# Designing a minibinder against a DUF4468 domain-containing protein

A loop tyrosine, flanked by an arginine and a lysine, marks one side of a binding site built mostly from strands and loops. The target is a DUF4468 domain-containing protein from Sphingobacterium, and the binder is a helical protein of 73 residues.

Target sequence: MKNFLLICFLFFGAHSGLEAQNTTLNKQQTIAYINKLYKIAYRYKETKIDTVTVDGKVLTVFLSTGQHYRSDLSKSEPLAVARVKSGYQIRYKSAASTEEILWAIQTEDDAKRLQKALQHLIGILKTEKKTDPFES

Starting binder: MSSEARRYLEKKLKRNKRITSDEEREKLMEEILALAKQGKFKEVVALLVKNGFSKNDAAKIAFNLMIFILEEE

Computed backbone of the complex, before any changes:
């Protein structure tokens, strides 16, 4: 039974082999990873991130308050991890305080993983075909 | 009161053309900080929108402000 399943999988794999040959995370896997880190990393009193979604090139953060905010990832500058008193924040490299994306993460490893995942997602989105070639 | 949270908020309020006096900005800043320290996210957002911020910017500022307050508590 295992050998027959392996043969059938290889047949299917021929049509999807490019995905299997490149073991980097795809868009949905990257979003799922980002959501895992957000759900365990941030909370202030009763306010926390419930979920993060991506539609087109826009990242939406849904908060436990029923509110949300959007960030246009097509205009994102490079991200960095900054150490702060209570842990770590993800910021834009170009500014210390005012134009950054701020997320509080308790461990350096999780902050670096989140920064790299966000950077990877931005890279995926930059290579996607535009829906309107006349949009500047 | 936290200096980093206050500096962040002051910077955002100074960029807002609708807030033209230092006295008005300080009064608004103290009110926002008081609400944020209580964890009243919706009230912070509402107050920012009332003072000319978009809903998107207001939610972003309120969320980031609470991160700075968490850092200092």
């Amino acid at each position: 039974m295992k050998n027959f399943l392996l043969i059938c999988f290889l047949f299917f794999g021929a049509h999807s082999g490019l995905e299997a040959q490149n073991t980097t995370l795809n868009k949905q896997q990257t979003i799922a990873y980002i959501n895992k880190l957000y759900k365990i990393a941030y909370r202030y009193k009763e306010t926390k991130i419930d979920t993060v979604t991506v539609d087109g090139k826009v990242l939406t953060v849904f908060l436990s308050t029923g509110q949300h905010y959007r960030s246009d990832l097509s205009k994102s500058e490079p991200l960095a991890v900054a150490r702060v008193k209570s842990g770590y924040q993800i910021r834009y490299k170009s500014a210390a305080s005012t134009e950054e994306i701020l997320w509080a993460i308790q461990t350096e490893d999780d902050a670096k993983r989140l920064q790299k995942a966000l950077q990877h997602l931005i890279g995926i989105l930059k290579t996607e075909k535009k829906t309107d070639p006349f949009e500047s | 009161m936290s200096s980093e949270a206050r500096r962040y908020l002051e910077k955002k309020l100074k960029r807002n053309k609708r807030i033209t006096s230092d006295e008005e900005r300080e009064k608004l800043m103290e009110e926002i900080l008081a609400l944020a320290k209580q964890g009243k996210f919706k009230e912070v957002v509402a107050l920012l929108v009332k003072n000319g911020f978009s809903k998107n910017d207001a939610a972003k500022i309120a969320f980031n402000l609470m991160i700075f307050i968490l850092e200092e508590e």

All structures and outcomes here are computed, and none has been checked by experiment. Every swap is made in the binder, on the best design so far.

Round 1. Ile67Leu/Leu70Lys/Glu71Tyr alters helix 4, where Ile67 rests on target Tyr42, Leu70 on target Tyr44, and Glu71 hydrogen-bonds to target Lys85 and Ser86. The design ranks better, and all three swaps are kept. Leu67 meets target Ala104, and Lys70 lies along target residues 42 to 44, bonding to the Arg43 backbone. Tyr71 spreads over target Ser86 and Ala104 to Gln106, bonding to the Gln106 backbone. Side chains that combine packing with hydrogen bonding probably suit these partly polar surfaces.

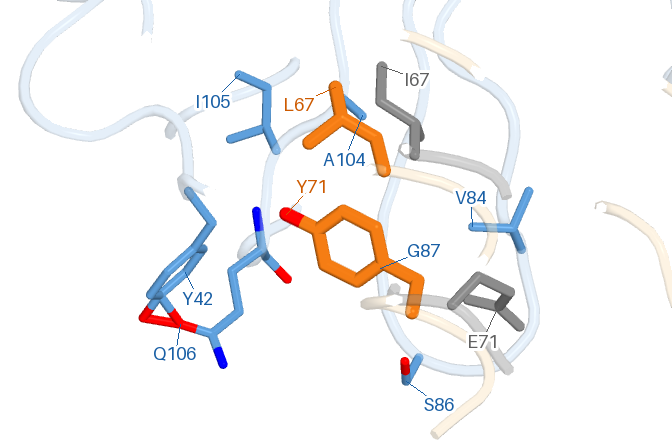
Glu71Tyr and Ile67Leu near target Tyr42, Ser86 and Ala104 to Gln106, with old side chains gray, new ones orange and target residues blue. Dashes in these pictures mark polar contacts in a single prediction; the text counts only contacts that most of the models share.

Round 2. Ala5Ser/Lys37Arg changes Ala5, which has no steady target contact, and Lys37 in helix 2, whose backbone bonds to target Tyr44. The pair is predicted to be beneficial and is carried forward. Ser5 stays clear of the target and Arg37 keeps the same bond, so the contacts do not explain the gain.

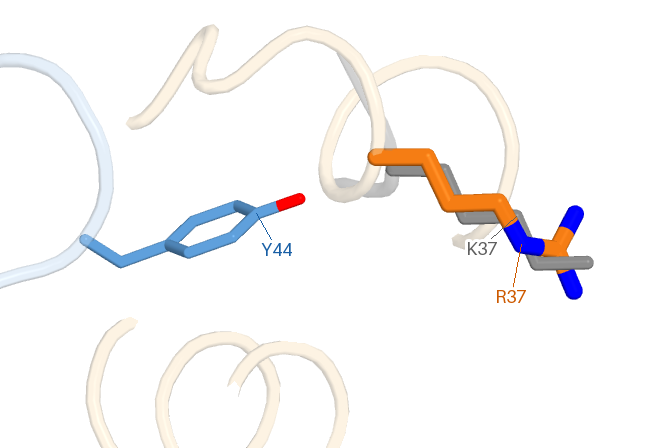
Lys37Arg beside target Tyr44.

Round 3. Arg15Glu/Lys60Arg/Tyr71Asp replaces Tyr71 and two basic residues, Arg15 and Lys60, which form salt bridges with target Glu99 and Glu100 respectively. Binding is predicted to be weaker, and the swaps are dropped. Both bridges disappear, while Asp71 bonds to target Lys85 and Ser86 but leaves Ala104 to Gln106 uncovered. Lost charge pairing and lost packing may both contribute.

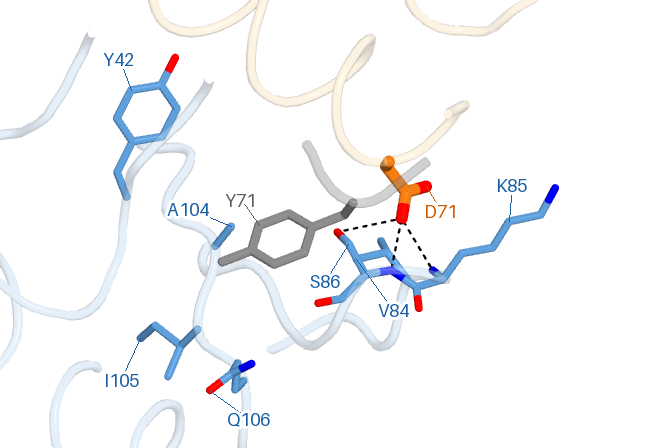
Tyr71Asp among target Val84 to Ser86 and Ala104 to Gln106.

Round 4. In Met66Phe/Tyr71Glu, the methionine lying on target Tyr44 becomes aromatic and Tyr71 returns to its starting identity. This variant ranks worse. Phe66 adds a contact with target Thr47, but Glu71, like aspartate, gives up Ala104 to Gln106, and binder residues 37 and 70 lose their bonds to the Tyr44 loop. An acid seems a poor substitute for the tyrosine ring, although Phe66 may share the cost.

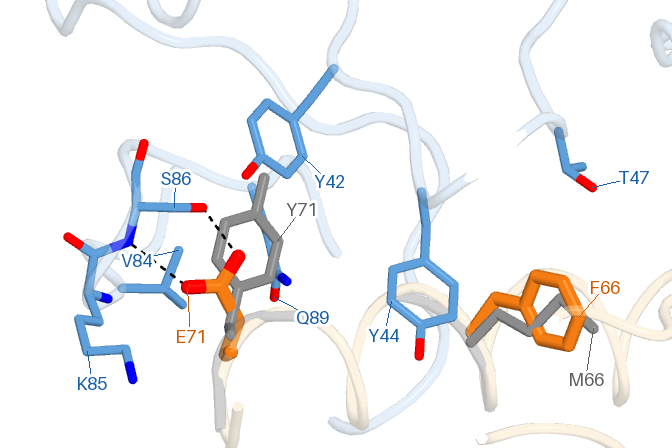
Tyr71Glu and Met66Phe near target Tyr44, Thr47 and Val84 to Ser86, with the old binder laid onto the new pose.

Round 5. Lys11Ser/Asn56Asp/Lys70Ile affects Lys11, which only grazes target Glu99, and Asn56 and Lys70, which bond to the backbones of target Arg70 and Arg43 respectively. The set is predicted to be strongly deleterious, and no reliable binding geometry emerges. Neither aspartate nor isoleucine can donate a side-chain hydrogen bond, which may matter opposite backbone carbonyls.

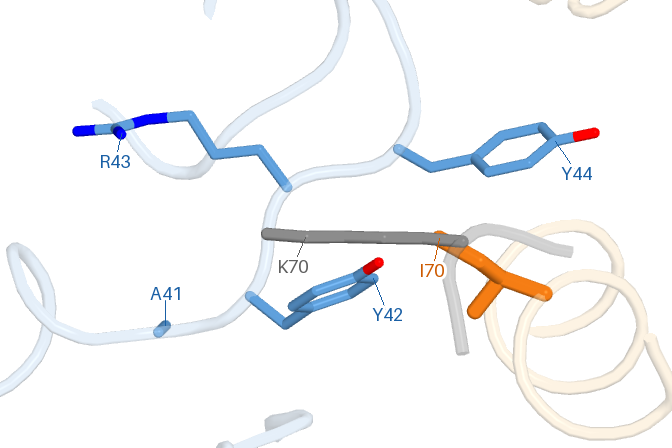
Lys70Ile beside target Ala41 to Tyr44.

Round 6. Lys42Val/Tyr71Trp exchanges Tyr71 for a larger aromatic and removes the helix 3 lysine that bonds to the backbone of target Thr65. A large reduction in affinity is expected, and the binder's placement becomes uncertain. Valine cannot make the lysine's bond, and tryptophan may be too bulky for the space beside target Ala104.

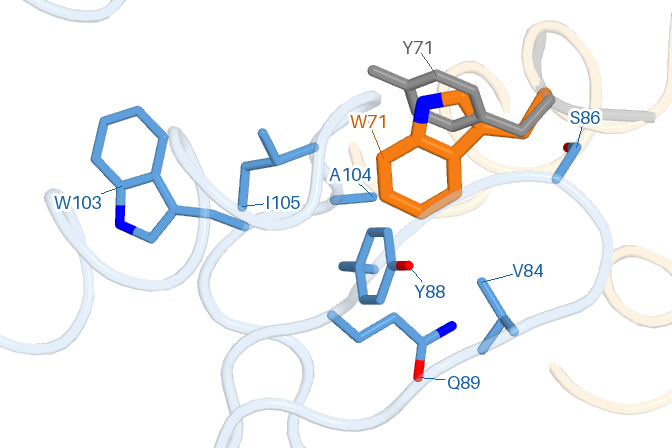
Tyr71Trp laid onto the earlier pose, near target Ser86, Trp103 and Ala104.

Round 7. Lys42Ser/Asn64Val changes the same lysine together with Asn64, which bonds to the backbone of target Ile101. The design ranks far worse and has no dependable pose. Serine is probably too short to reach target Thr65, and valine has no polar group to replace the asparagine amide.

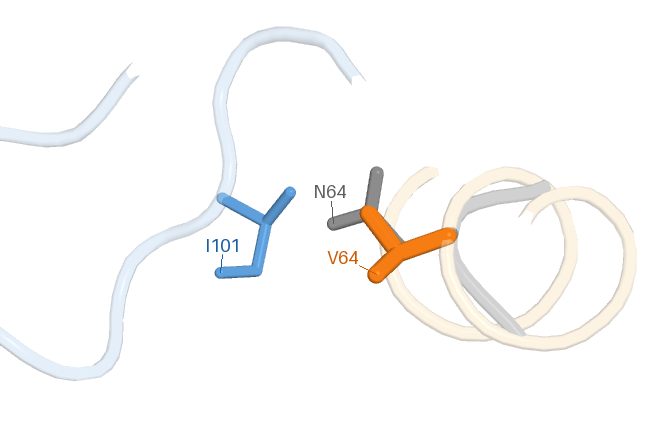
Asn64Val laid onto the earlier pose, beside target Ile101.

Round 8. Lys60Ile/Phe63Pro alters the middle of helix 4. Lys60 lies on target Tyr69 and pairs with Glu100, while Phe63 nestles among target Thr47, Ile49, Leu63 and Tyr69. Much weaker binding is predicted, with no trustworthy model of the complex. Proline removes the ring and probably distorts the helix, and isoleucine cannot form a salt bridge.

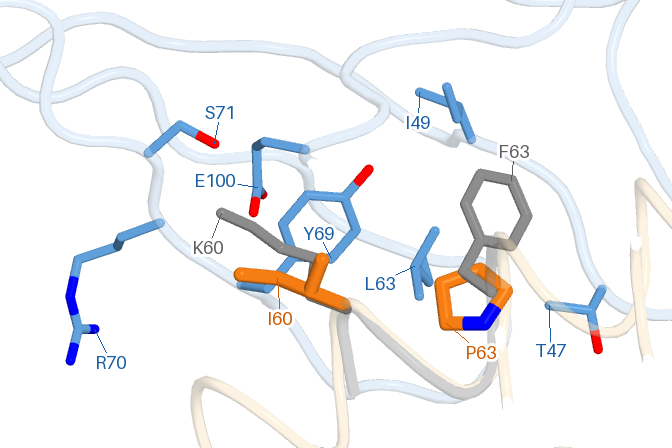
Phe63Pro and Lys60Ile laid onto the earlier pose, near target Ile49, Leu63, Tyr69 and Glu100.

Round 9. Arg15Glu/Arg37Lys/Phe63Tyr reverses the charge facing target Glu99, restores lysine near target Tyr44 and adds a hydroxyl to the ring that touches target Leu63. The variant ranks far worse, and its position on the target is unresolved. Glu15 and Lys37 have each appeared in designs that held a pose, so suspicion falls on the hydroxyl, which may fit poorly in a largely nonpolar patch.

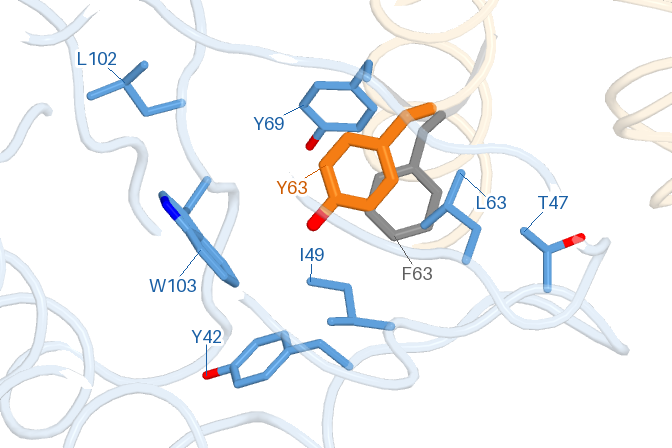
Phe63Tyr laid onto the earlier pose, among target Thr47, Ile49, Leu63 and Tyr69.

Round 10. Lys11Ala/Glu72Asp shortens Lys11, at the fringe of target Glu99, and Glu72, which has no steady partner. The swaps are expected to enhance affinity, and this becomes the best design so far. Ala11 sits against target Thr98, and Asp72 bonds to target Ser86. In helix 1, Glu4 gains packing on target Val84 and Ser86, and Tyr8 on target Ile101. The small alanine may let that helix settle closer, though its effect cannot be separated from that of Asp72.

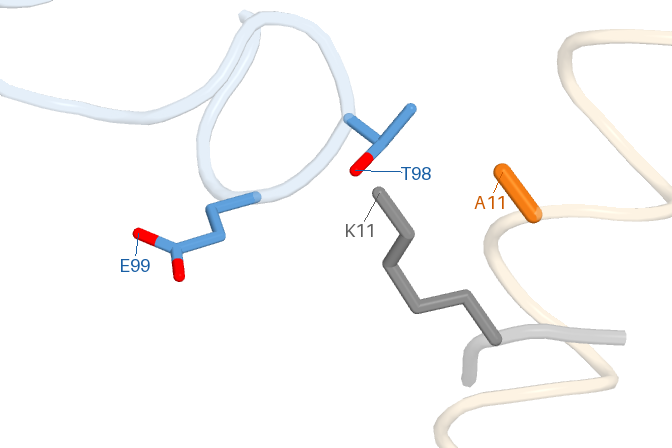
Lys11Ala beside target Thr98 and Glu99.

Round 11. Ala11Leu/Arg15Tyr puts large side chains where Ala11 meets target Thr98 and Arg15 pairs with target Glu99. The prediction is strongly deleterious. Leu11 still touches Thr98, but Tyr15 finds no lasting partner, and binder Asn64 and Asp72 lose their hydrogen bonds. The missing salt bridge and extra bulk probably unsettle more than helix 1.

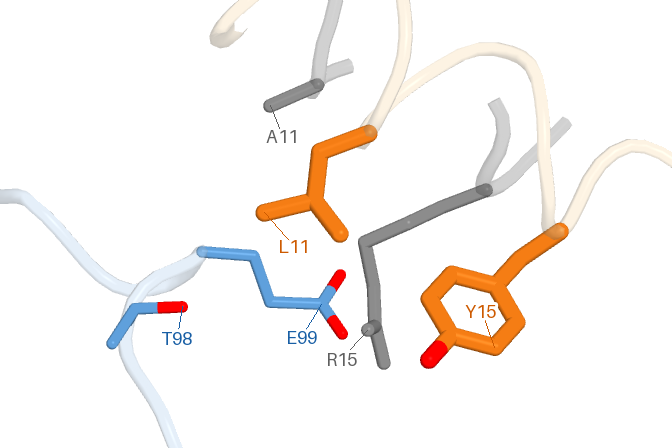
Arg15Tyr and Ala11Leu beside target Thr98 and Glu99.

Round 12. Phe63Ile/Glu73Val replaces the ring lying on target Ile49 and Leu63, along with the terminal glutamate bonded to target Tyr44. This design is predicted to bind much more weakly and cannot be placed with confidence. Isoleucine is nonpolar but may not fill the space a flat ring does, and valine forfeits the side-chain bond.

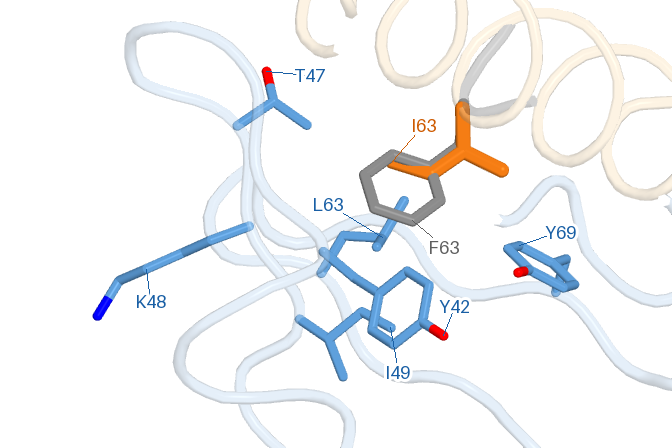
Phe63Ile laid onto the earlier pose, among target Thr47, Ile49, Leu63 and Tyr69.

Round 13. Phe68Ile/Ile69Val trims Phe68, which contacts target Val84, Gln89 and Ala104, and Ile69, which contacts target Tyr44. The result ranks far worse. Ile68 touches target Trp103 instead, Val69 loses its contact, and binder Arg37 and Lys42 lose their hydrogen bonds. The smaller side chains apparently let the binder shift.

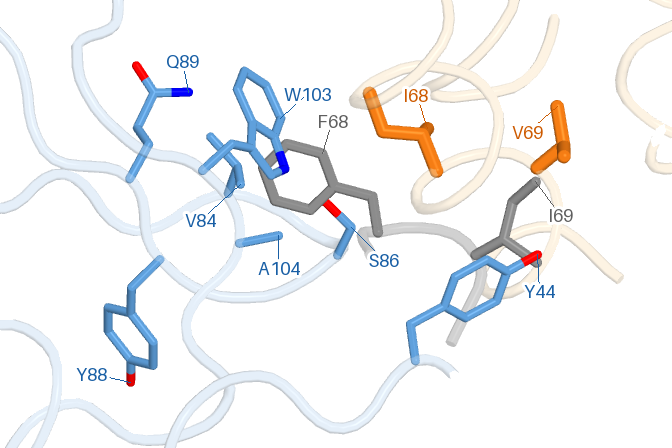
Phe68Ile and Ile69Val near target Tyr44, Val84, Gln89, Trp103 and Ala104.

Round 14. Lys60Leu/Leu67Met changes the lysine paired with target Glu100 and the leucine between target Tyr42 and Ala104. Affinity is expected to fall sharply, and no convincing pose is found. As in round 8, position 60 loses its charge, a plausible cause, although flexible methionine may also pack less well.

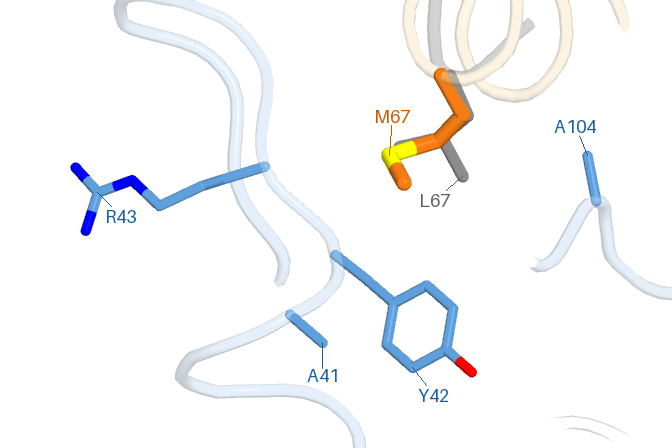
Leu67Met laid onto the earlier pose, near target Tyr42 and Ala104.

Round 15. Glu4Asp/Asn64Tyr alters residues that now bond to the backbones of target Lys85 and Ala104 respectively. The pair ranks far worse, leaving the binding mode in doubt. Aspartate may fall short of its partner, and tyrosine may crowd the space the small amide occupies.

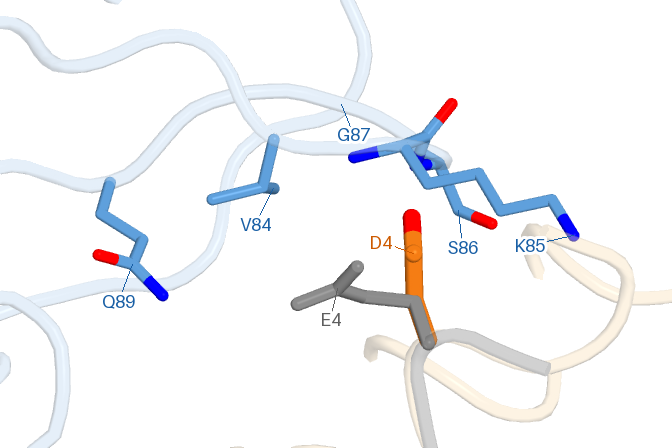
Glu4Asp laid onto the earlier pose, near target Val84 to Ser86.

Round 16. Tyr8Phe/Phe41Ile removes the hydroxyl of Tyr8, which rests on target Ile101, and the ring of Phe41, which spans target Thr47, Leu63, Thr65 and Gln67. These swaps are predicted to be highly deleterious. Phe8 merely brushes target Thr98 and Glu99, and Ile41 retains only Thr65. Reduced packing at both positions is the likely reason.

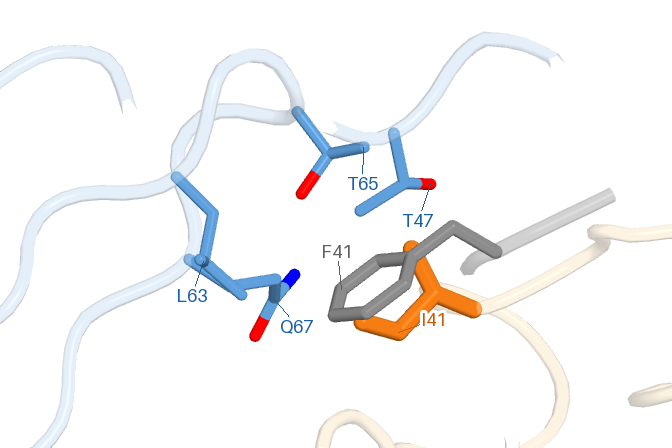
Phe41Ile beside target Thr47, Leu63, Thr65 and Gln67.

Round 17. Arg37Lys/Asn56Asp/Asn64Ala changes the arginine near target Tyr44 and the asparagines bonded to the backbones of target Arg70 and Ala104. Far weaker binding is predicted, with no settled pose. Both amides are lost, which, alongside rounds 5, 7 and 15, suggests that they help align helix 4.

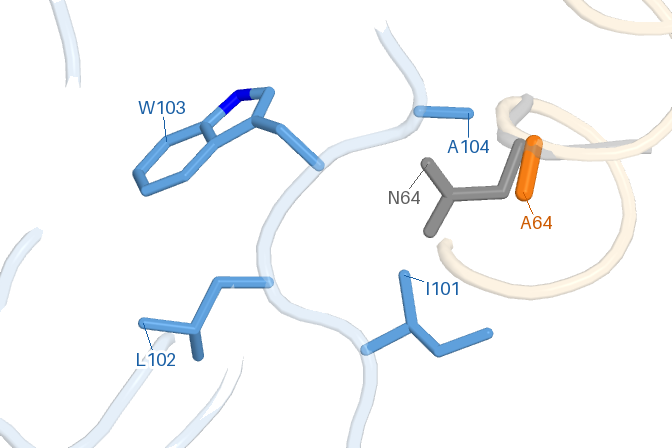
Asn64Ala laid onto the earlier pose, beside target Ile101 to Ala104.

Round 18. Phe41Met/Ala59Val/Met66Phe changes the ring on target Leu63, the alanine on target Tyr69 and the methionine on target Tyr44. The variant ranks worse. Val59 and Phe66 broaden their contacts, but Met41 keeps only target Thr65, and binder Asn64 and Asp72 lose their bonds. The added bulk seemingly fails to compensate for the missing ring.

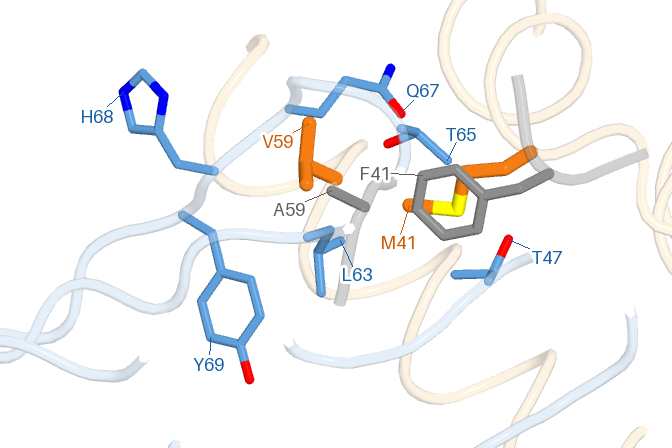
Phe41Met and Ala59Val near target Leu63, Thr65 and Gln67 to Tyr69.

The best design overall comes from round 10 and carries Ala5Ser/Lys11Ala/Lys37Arg/Ile67Leu/Leu70Lys/Glu71Tyr/Glu72Asp. It ranks far better than the start, and its interface is predicted with confidence.

Final binder: MSSESRRYLEAKLKRNKRITSDEEREKLMEEILALARQGKFKEVVALLVKNGFSKNDAAKIAFNLMLFIKYDE

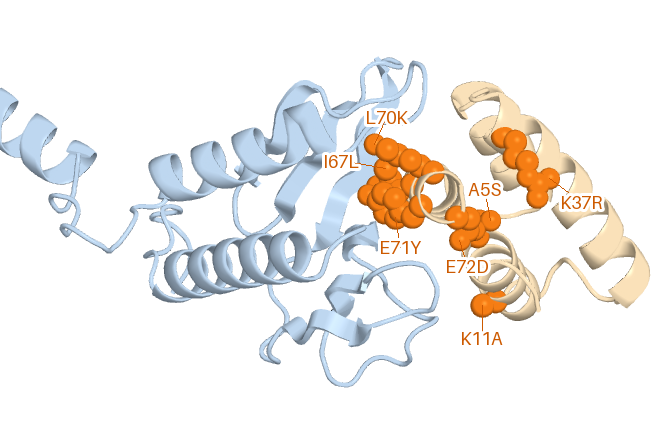
The final complex, with the target pale blue, the binder pale orange and side chains that differ from the start as orange spheres.

Because swaps always came in groups, preferences at single positions are inferences. The predictions favor phenylalanines at binder positions 41 and 63 over the patch around target Leu63, with Leu67, Phe68 and Tyr71 around target Ala104, and Met66, Ile69 and Lys70 along the Tyr44 loop. They also favor binder Lys42, Asn56 and Asn64 for bonding to target backbone, Arg15 and Lys60 opposite target Glu99 and Glu100, alanine at position 11, and aspartate at 72 beside target Ser86. They disfavor replacing the phenylalanines, putting an acid or tryptophan at position 71, and trading salt bridges or backbone-binding side chains for nonpolar bulk.